Interviewer: This site mixes greasy side chains with polar groups and charged arginines, spread over helices, loops and a strand. A binder has to cover the greasy parts while replacing the hydrogen bonds that buried polar groups lose to water. The target is the N-terminal domain of a Burkholderiaceae beta-ketoacyl synthase, and the binder is a 67-residue minibinder.

Target: MTGETLAWARGYAIVDSCERRSMAYEQLDPEIGNGLRNADPTVWPVLDSVAALYRANRARLEPHRDHVGMIHYGSAYPKAIAQRVIADMSRNGRVSPAAFINANAGAALSICCTRFGFRGPTMNLTMPAASARTLVDVLAARWLGQGSARYLILVAADFEAAADIRVTGTLIRRLDLG

Starting binder: MKFKEIKLDNGSRVLYSDSPDMFVVLEGNPEDPDYDFLHFFFVRDGKLLYSFTVKRKNAEEVLEVVS

Predicted starting complex, target first:
Amino acid sequence: MTGETLAWARGYAIVDSCERRSMAYEQLDPEIGNGLRNADPTVWPVLDSVAALYRANRARLEPHRDHVGMIHYGSAYPKAIAQRVIADMSRNGRVSPAAFINANAGAALSICCTRFGFRGPTMNLTMPAASARTLVDVLAARWLGQGSARYLILVAADFEAAADIRVTGTLIRRLDLG
Amino acid sequence: MKFKEIKLDNGSRVLYSDSPDMFVVLEGNPEDPDYDFLHFFFVRDGKLLYSFTVKRKNAEEVLEVVS
């Protein structure tokens, strides 16, 4: 069963996909990674995967950036820092600005949308990818069906071991019914 | 519910309640809804259950789906 067959059953067509793993900041294309040396390491492989999909599909995506959306999900985010910030806020009513900036699970999503000019609908969700799949498929089908997205980039990012991340990026579009 | 606000150095704002079971970070460009983001953090007993991020323009729709 091919990826296109599975996408048909889910109500969308897979255009392209890529995988990335944990990476060093220096492995990012400098144009794409500028200013992100101090970002959380979970950001880098997500950004790299979206850049790879955009570059390979520039002709499809660039004219339609007003309708390119993103769904980023999975367990690979700065969880320990986020939990510490939440605990401090709950206990003391205070938050460290620096710690909070580093705790933001949605940073990779917002960076990608801003850097690539994606104006379509977006969501990040910090559930493990397997747990999030039904919700992700529902939103993807809705946004493609409504036409608020012409294309979506789905990015699943999970830890396979403590600091070892697997990122799967998938570019999808609406099935043509016509 | 009453929300408190903390302004961060980068212009973002954190909104949270007196007894937080949720708080929200407003981040991005408030004058361009395509790049104005809401980051929600759901909490129970001082522990993060999950979080999600949406563009402000899509927040109501996504909250209806996930709730």

What kind of evidence do we have?

Designer: Every structure and change in binding comes from computer prediction, with nothing measured at the bench. Each mutant is built on the incumbent, the best design so far, and compared with it. The starting binder has no reliable placement on the target.

Interviewer: What does Y to Q at position 35 do, in a binder loop?

Designer: Y35 has no dependable contacts yet, and the mutant ranks about the same. It still finds no clear pose, so we learn little about the position.

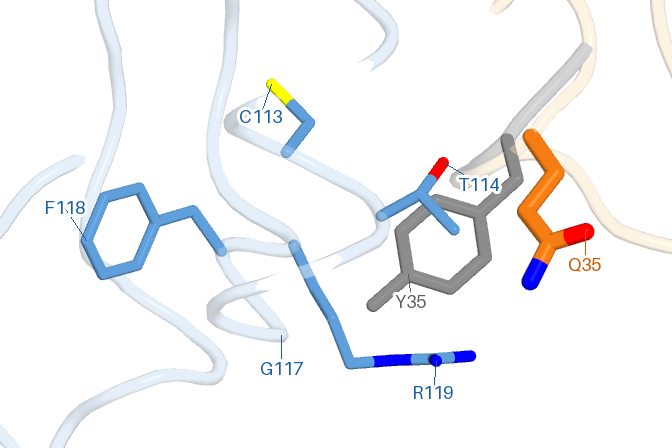
Binder Y to Q at position 35, with the old side chain gray, the new one orange, and target residues including C113, T114 and R119 blue. Only one of the repeated predictions is pictured each time, with dashes for its possible hydrogen bonds; the text follows the consensus of the predictions, so the two can differ.

Interviewer: And N to I at position 58, in the binder's helix?

Designer: N58 also has no established partner. The substitution is predicted to be neutral, and the placement stays uncertain.

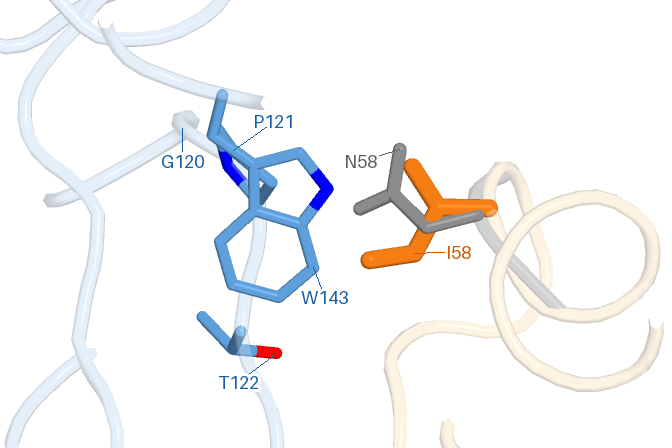
N to I at position 58, near target P121, T122 and W143.

Interviewer: What about S to T at position 51, in the binder's fourth strand?

Designer: S51 has no defined contacts. Predicted affinity is higher, and this mutant becomes the incumbent. A pose emerges in which T51 hydrogen bonds to target T126, both backbone to backbone and through side chains. Threonine keeps the hydroxyl and adds a branch that favors extended strands, which probably helps it pair with the target's strand.

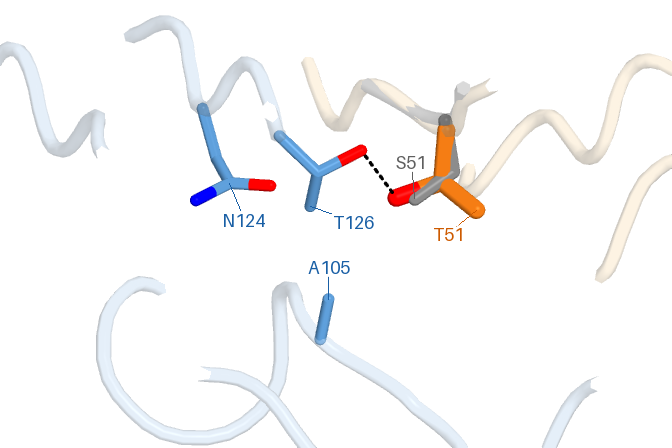
S to T at position 51, near target A105, N124 and T126.

Interviewer: Suppose we combine L to F at position 8, Y to F at position 50, F to G at position 52 and N to T at position 58.

Designer: In the incumbent, L8 rests on target P97 and F100, Y50 grazes L125 and T126, and F52 lies against L125. N58 meets target P121 and hydrogen bonds to the T122 backbone. The mutant ranks far worse and loses its pose. Glycine may loosen the pairing strand, but no substitution can be singled out.

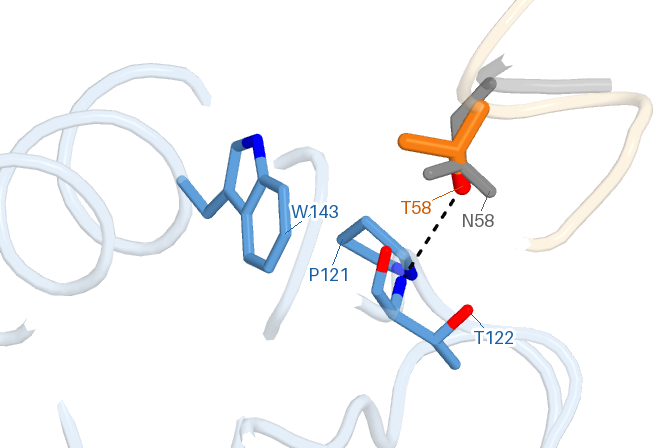
N to T at position 58, near target P121, T122 and W143.

Interviewer: How about Y to W at position 16, V to M at position 25, Y to E at position 35 and V to I at position 62?

Designer: Y16 contacts target M89 and the G93 backbone, V25 meets F100, and V62 meets W143. Y35 spreads over target C113, T114 and G117 through R119, with a hydrogen bond to the G117 backbone. Predicted affinity is much lower, and no clear pose survives. Losing that broad aromatic contact could matter, as could crowding from the larger side chains.

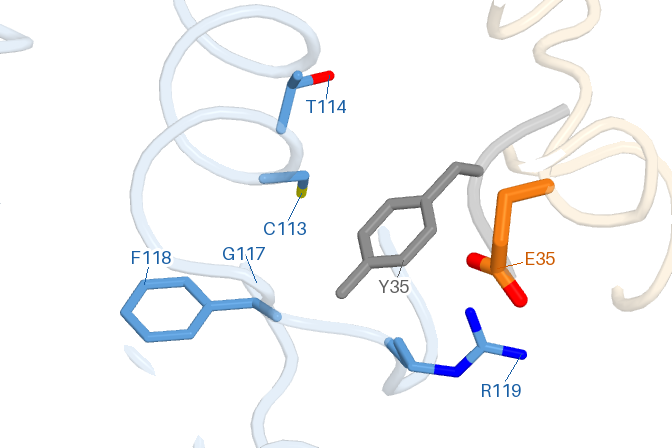
Y to E at position 35, near target C113, T114 and R119.

Interviewer: Take G to N at position 46, T to S at position 51, T to S at position 53 and V to I at position 66.

Designer: The G46 backbone bonds to target Q83, T51 bonds to T126, and V66 touches L135. T53 pairs with the target N124 backbone and nestles against G106 and L109. This mutant is predicted to bind more weakly. N46 adds a hydrogen bond to target S90, and I66 keeps L135. Both serines retain backbone pairing, but S51 loses a bond to target T126 and S53 loses its packing. The missing methyl groups may be responsible, though neither is isolated here.

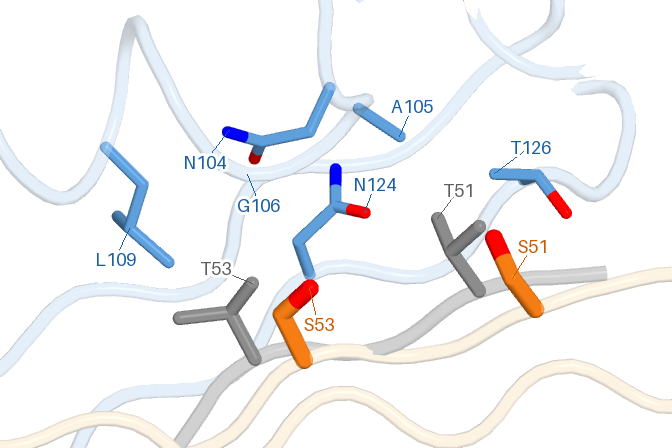
T to S at positions 51 and 53, near target G106, L109, N124 and T126.

Interviewer: What does Y to F at position 50 do alone?

Designer: Y50 only brushes target L125 and T126. The substitution is predicted to be deleterious. F50 brushes the same residues and M127, while contacts elsewhere shift both ways, leaving no clear explanation.

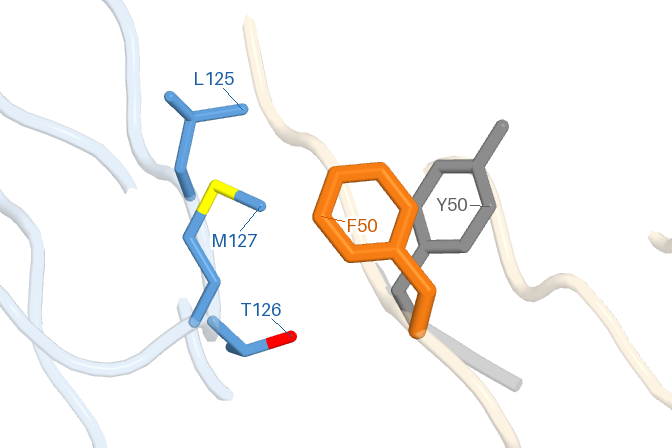
Y to F at position 50, near target L125, T126 and M127.

Interviewer: And that substitution together with H to P at position 39, T to E at position 53 and K to E at position 57?

Designer: H39, in the binder's third strand, hydrogen bonds to target N104 and touches G106. K57 bonds to the target R119 backbone, and Y50 and T53 sit as before. The mutant ranks far worse, with no reliable placement. Proline can disrupt a strand, E53 would bring charge into a snug spot, and E57 cannot donate a bond as lysine does. Any of these might contribute.

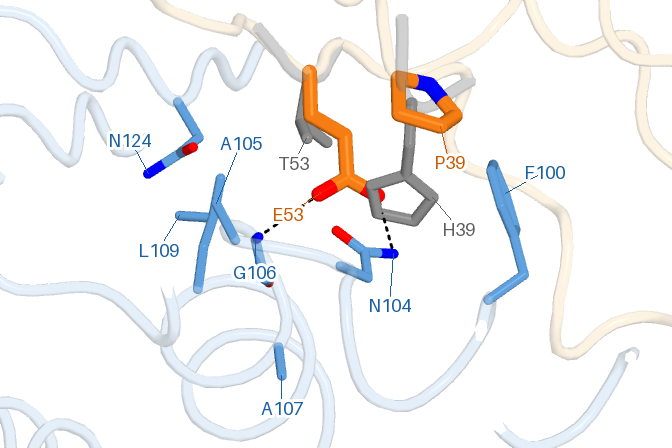
T to E at position 53 and H to P at position 39, near target N104, G106 and N124.

Interviewer: What about F to L at position 3?

Designer: F3 lies in a loop with no lasting target contact. Predicted affinity is lower. L3 has no lasting contact either, and binder I6 and V14 slip off target V95 and F100, so the effect may be indirect.

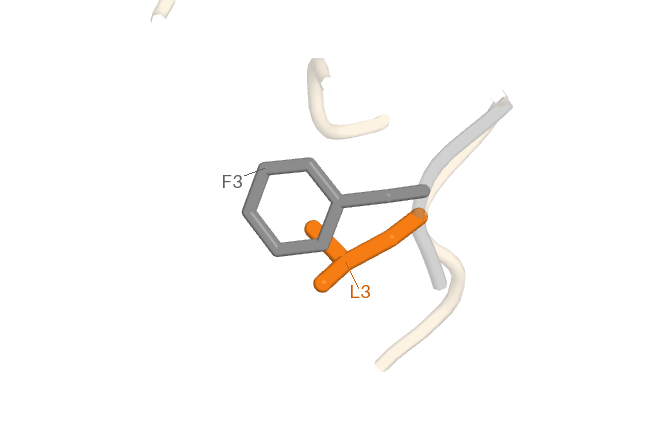
F to L at position 3, with no target residue close enough to draw.

Interviewer: And D to S at position 9?

Designer: D9 is another loop residue without a steady partner. Predicted affinity is essentially unchanged. S9 also stays clear of the target, which probably explains the tolerance.

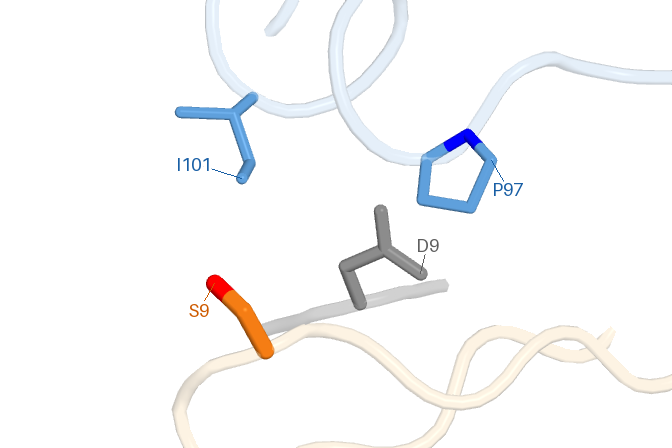
D to S at position 9, with target P97 and I101.

Interviewer: What happens with T to V at position 53?

Designer: T53 sits against target G106 and L109 while pairing with N124. The mutant ranks worse, and its pose becomes uncertain. Valine has nearly the same shape but no hydroxyl. Since serine lost the packing earlier, I infer that this spot suits threonine's combination of hydroxyl and methyl.

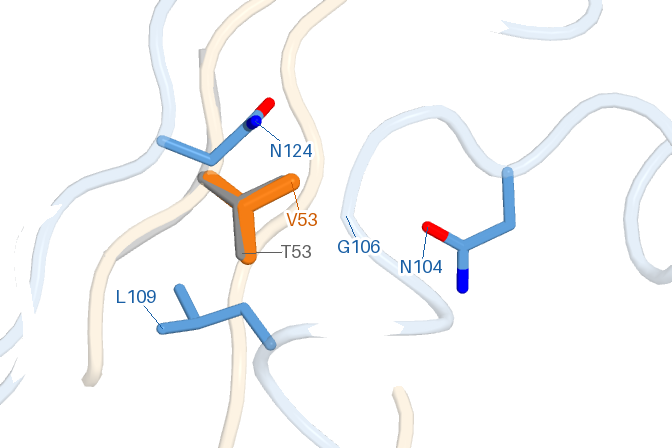
T to V at position 53, near target G106, L109 and N124.

Interviewer: How does F to N at position 37 fare?

Designer: F37, in the third strand, lies on target S110 and C113. The mutant is predicted to bind far more weakly and has no dependable pose. A small polar amide probably cannot replace the ring's cover of that helix, and may support the binder's strand less well.

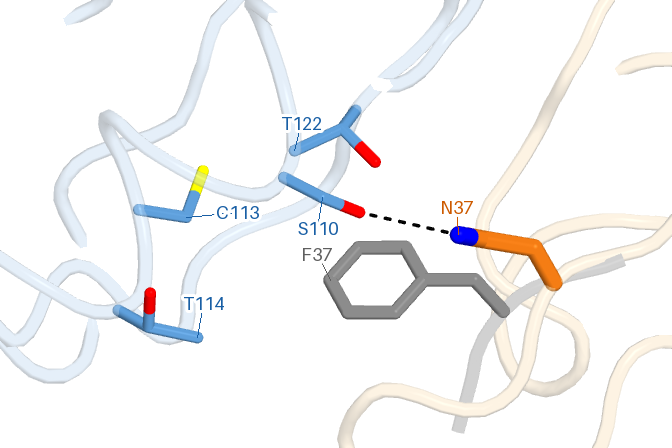
F to N at position 37, near target S110 and C113.

Interviewer: Consider F to L at position 3, V to A at position 25, L to P at position 26 and F to V at position 52.

Designer: F3 and L26 have no steady contacts, V25 touches target F100, and F52 leans on L125. The combination ranks better and becomes the incumbent. A25 keeps target F100, V52 skims M123 through L125, and L3 and P26 remain unengaged. Nearby contacts rearrange, with binder N10 reaching target P97 and binder V14 reaching M89. These changes do not clearly explain the gain, and L3 alone ranked worse, so the credit stays with the set.

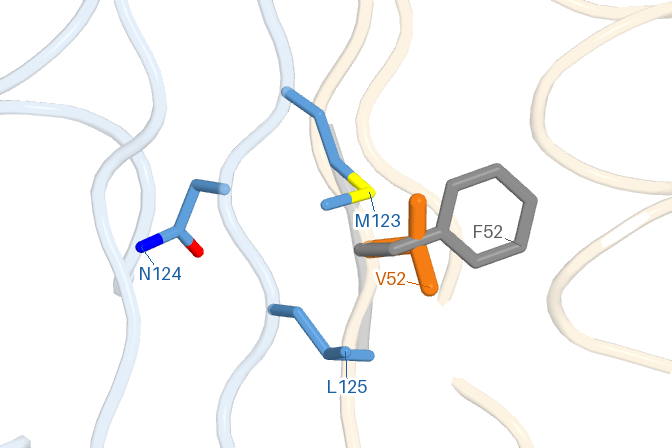
F to V at position 52, near target M123, N124 and L125.

Interviewer: What about F to Y at position 23?

Designer: F23 reaches from a loop onto target I86 and M89. The substitution is predicted to be neutral. Y23 keeps both contacts, suggesting that the ring does the work and the hydroxyl adds little.

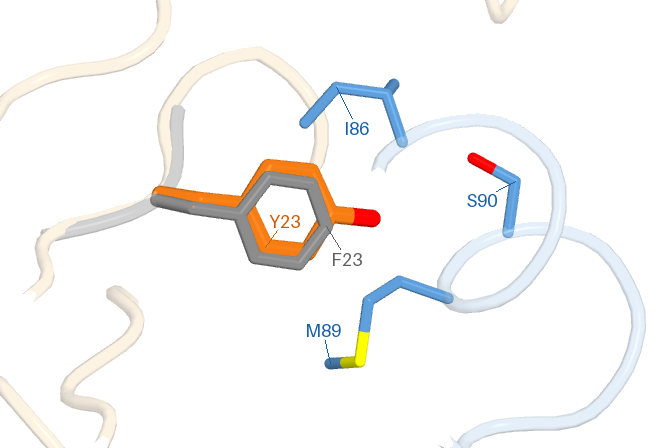
F to Y at position 23, near target I86, M89 and S90.

Interviewer: And L to Y at position 48?

Designer: L48 touches target A82 and I86, and its backbone bonds to Q83. The mutant ranks about level with the incumbent. Y48 extends to target Y77 and hydrogen bonds to T126, but binder T51 loses a bond to T126, and the backbone bonds to Q83 disappear. Gains and losses may cancel.

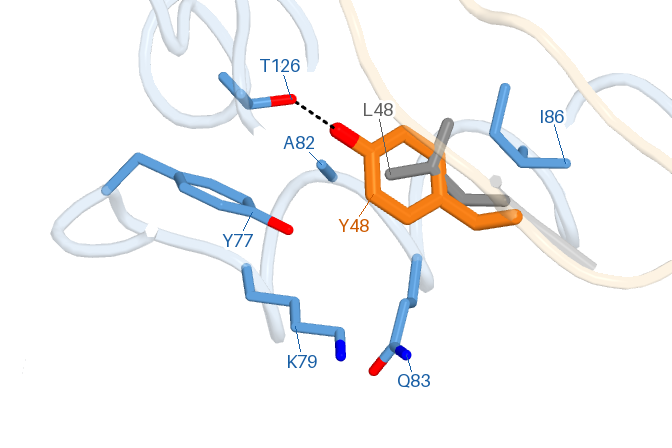
L to Y at position 48, near target Y77, A82, I86 and T126.

Interviewer: What does V to L at position 65 do?

Designer: V65, on the binder's helix, meets target L135 and L139. Predicted affinity hardly moves. L65 also reaches target R142, while binder V62 loses L139, so the larger side chain seems only to redistribute packing.

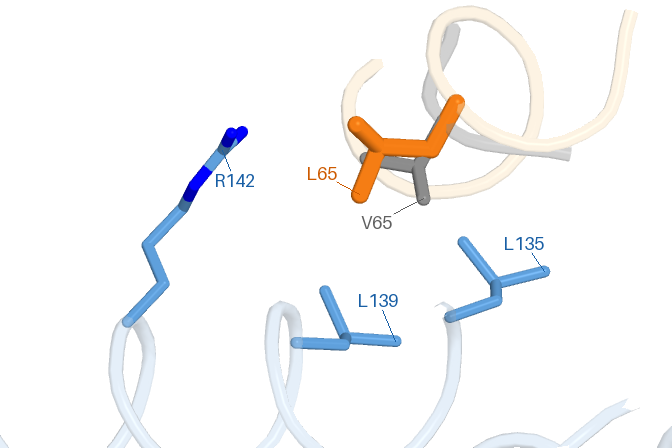
V to L at position 65, near target L135, L139 and R142.

Interviewer: How about Y to M at position 50?

Designer: Y50 now rests on target L125 and M127. This mutant ranks about the same, with M50 keeping only L125. Neither ring nor hydroxyl appears essential in this incumbent, although phenylalanine ranked worse in an earlier one.

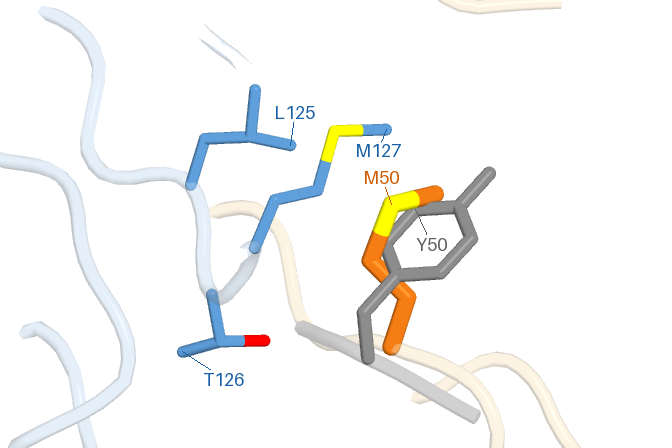
Y to M at position 50, near target L125, T126 and M127.

Interviewer: And H to F at position 39?

Designer: H39 hydrogen bonds to target N104 and packs against N104 and G106. The mutant is predicted to bind far more tightly and becomes the incumbent. F39 gives up the hydrogen bond and settles against target F100, A103 and N104. A nonpolar ring probably suits that patch better and costs less to bury. The binder's N-terminus also rearranges: M1 pairs with the target V95 backbone and touches P97, while binder I6, L8 and N10 lose contacts.

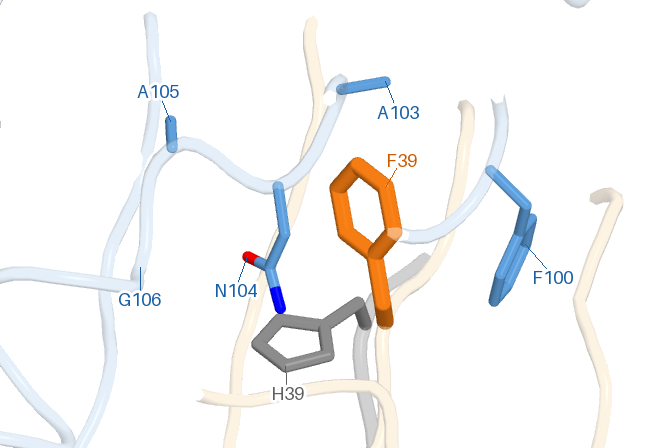
H to F at position 39, near target F100, A103 and N104.

Interviewer: Which design comes out best overall?

Designer: That one, which ranks far better than the start and has a confidently predicted interface. It carries L3, A25, P26, F39, T51 and V52.

Final binder: MKLKEIKLDNGSRVLYSDSPDMFVAPEGNPEDPDYDFLFFFFVRDGKLLYTVTVKRKNAEEVLEVVS

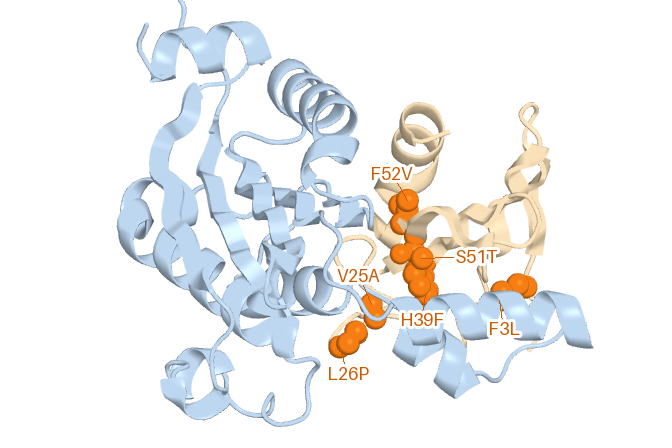
The final complex, with the target pale blue, the binder pale orange and side chains that differ from the start as orange spheres.

Interviewer: So what does this target want from a binder?

Designer: The predictions favor a strand that pairs with target N124 and T126, with threonines at binder positions 51 and 53. They also favor phenylalanine at 37, against target S110, and at 39, against F100 and A103.

In the final model, binder M1, L3, F41 and L48 extend the nonpolar cover over the target surface from A82 to A103. Binder Y35 lies on target C113 and T114, and binder V62 and V65 meet target W143 and L139. Salt bridges join binder E27 to target R115, D32 and D34 to R119, and E61 to R142, though none is tested by substitution.

The predictions argue against a small polar residue at 37 and against removing the hydroxyl at 53. Glycine, proline or new charges in the contacting strands also look risky, although that evidence comes only from combined substitutions. Extra bulk at 23, 48 or 65 brings no predicted gain.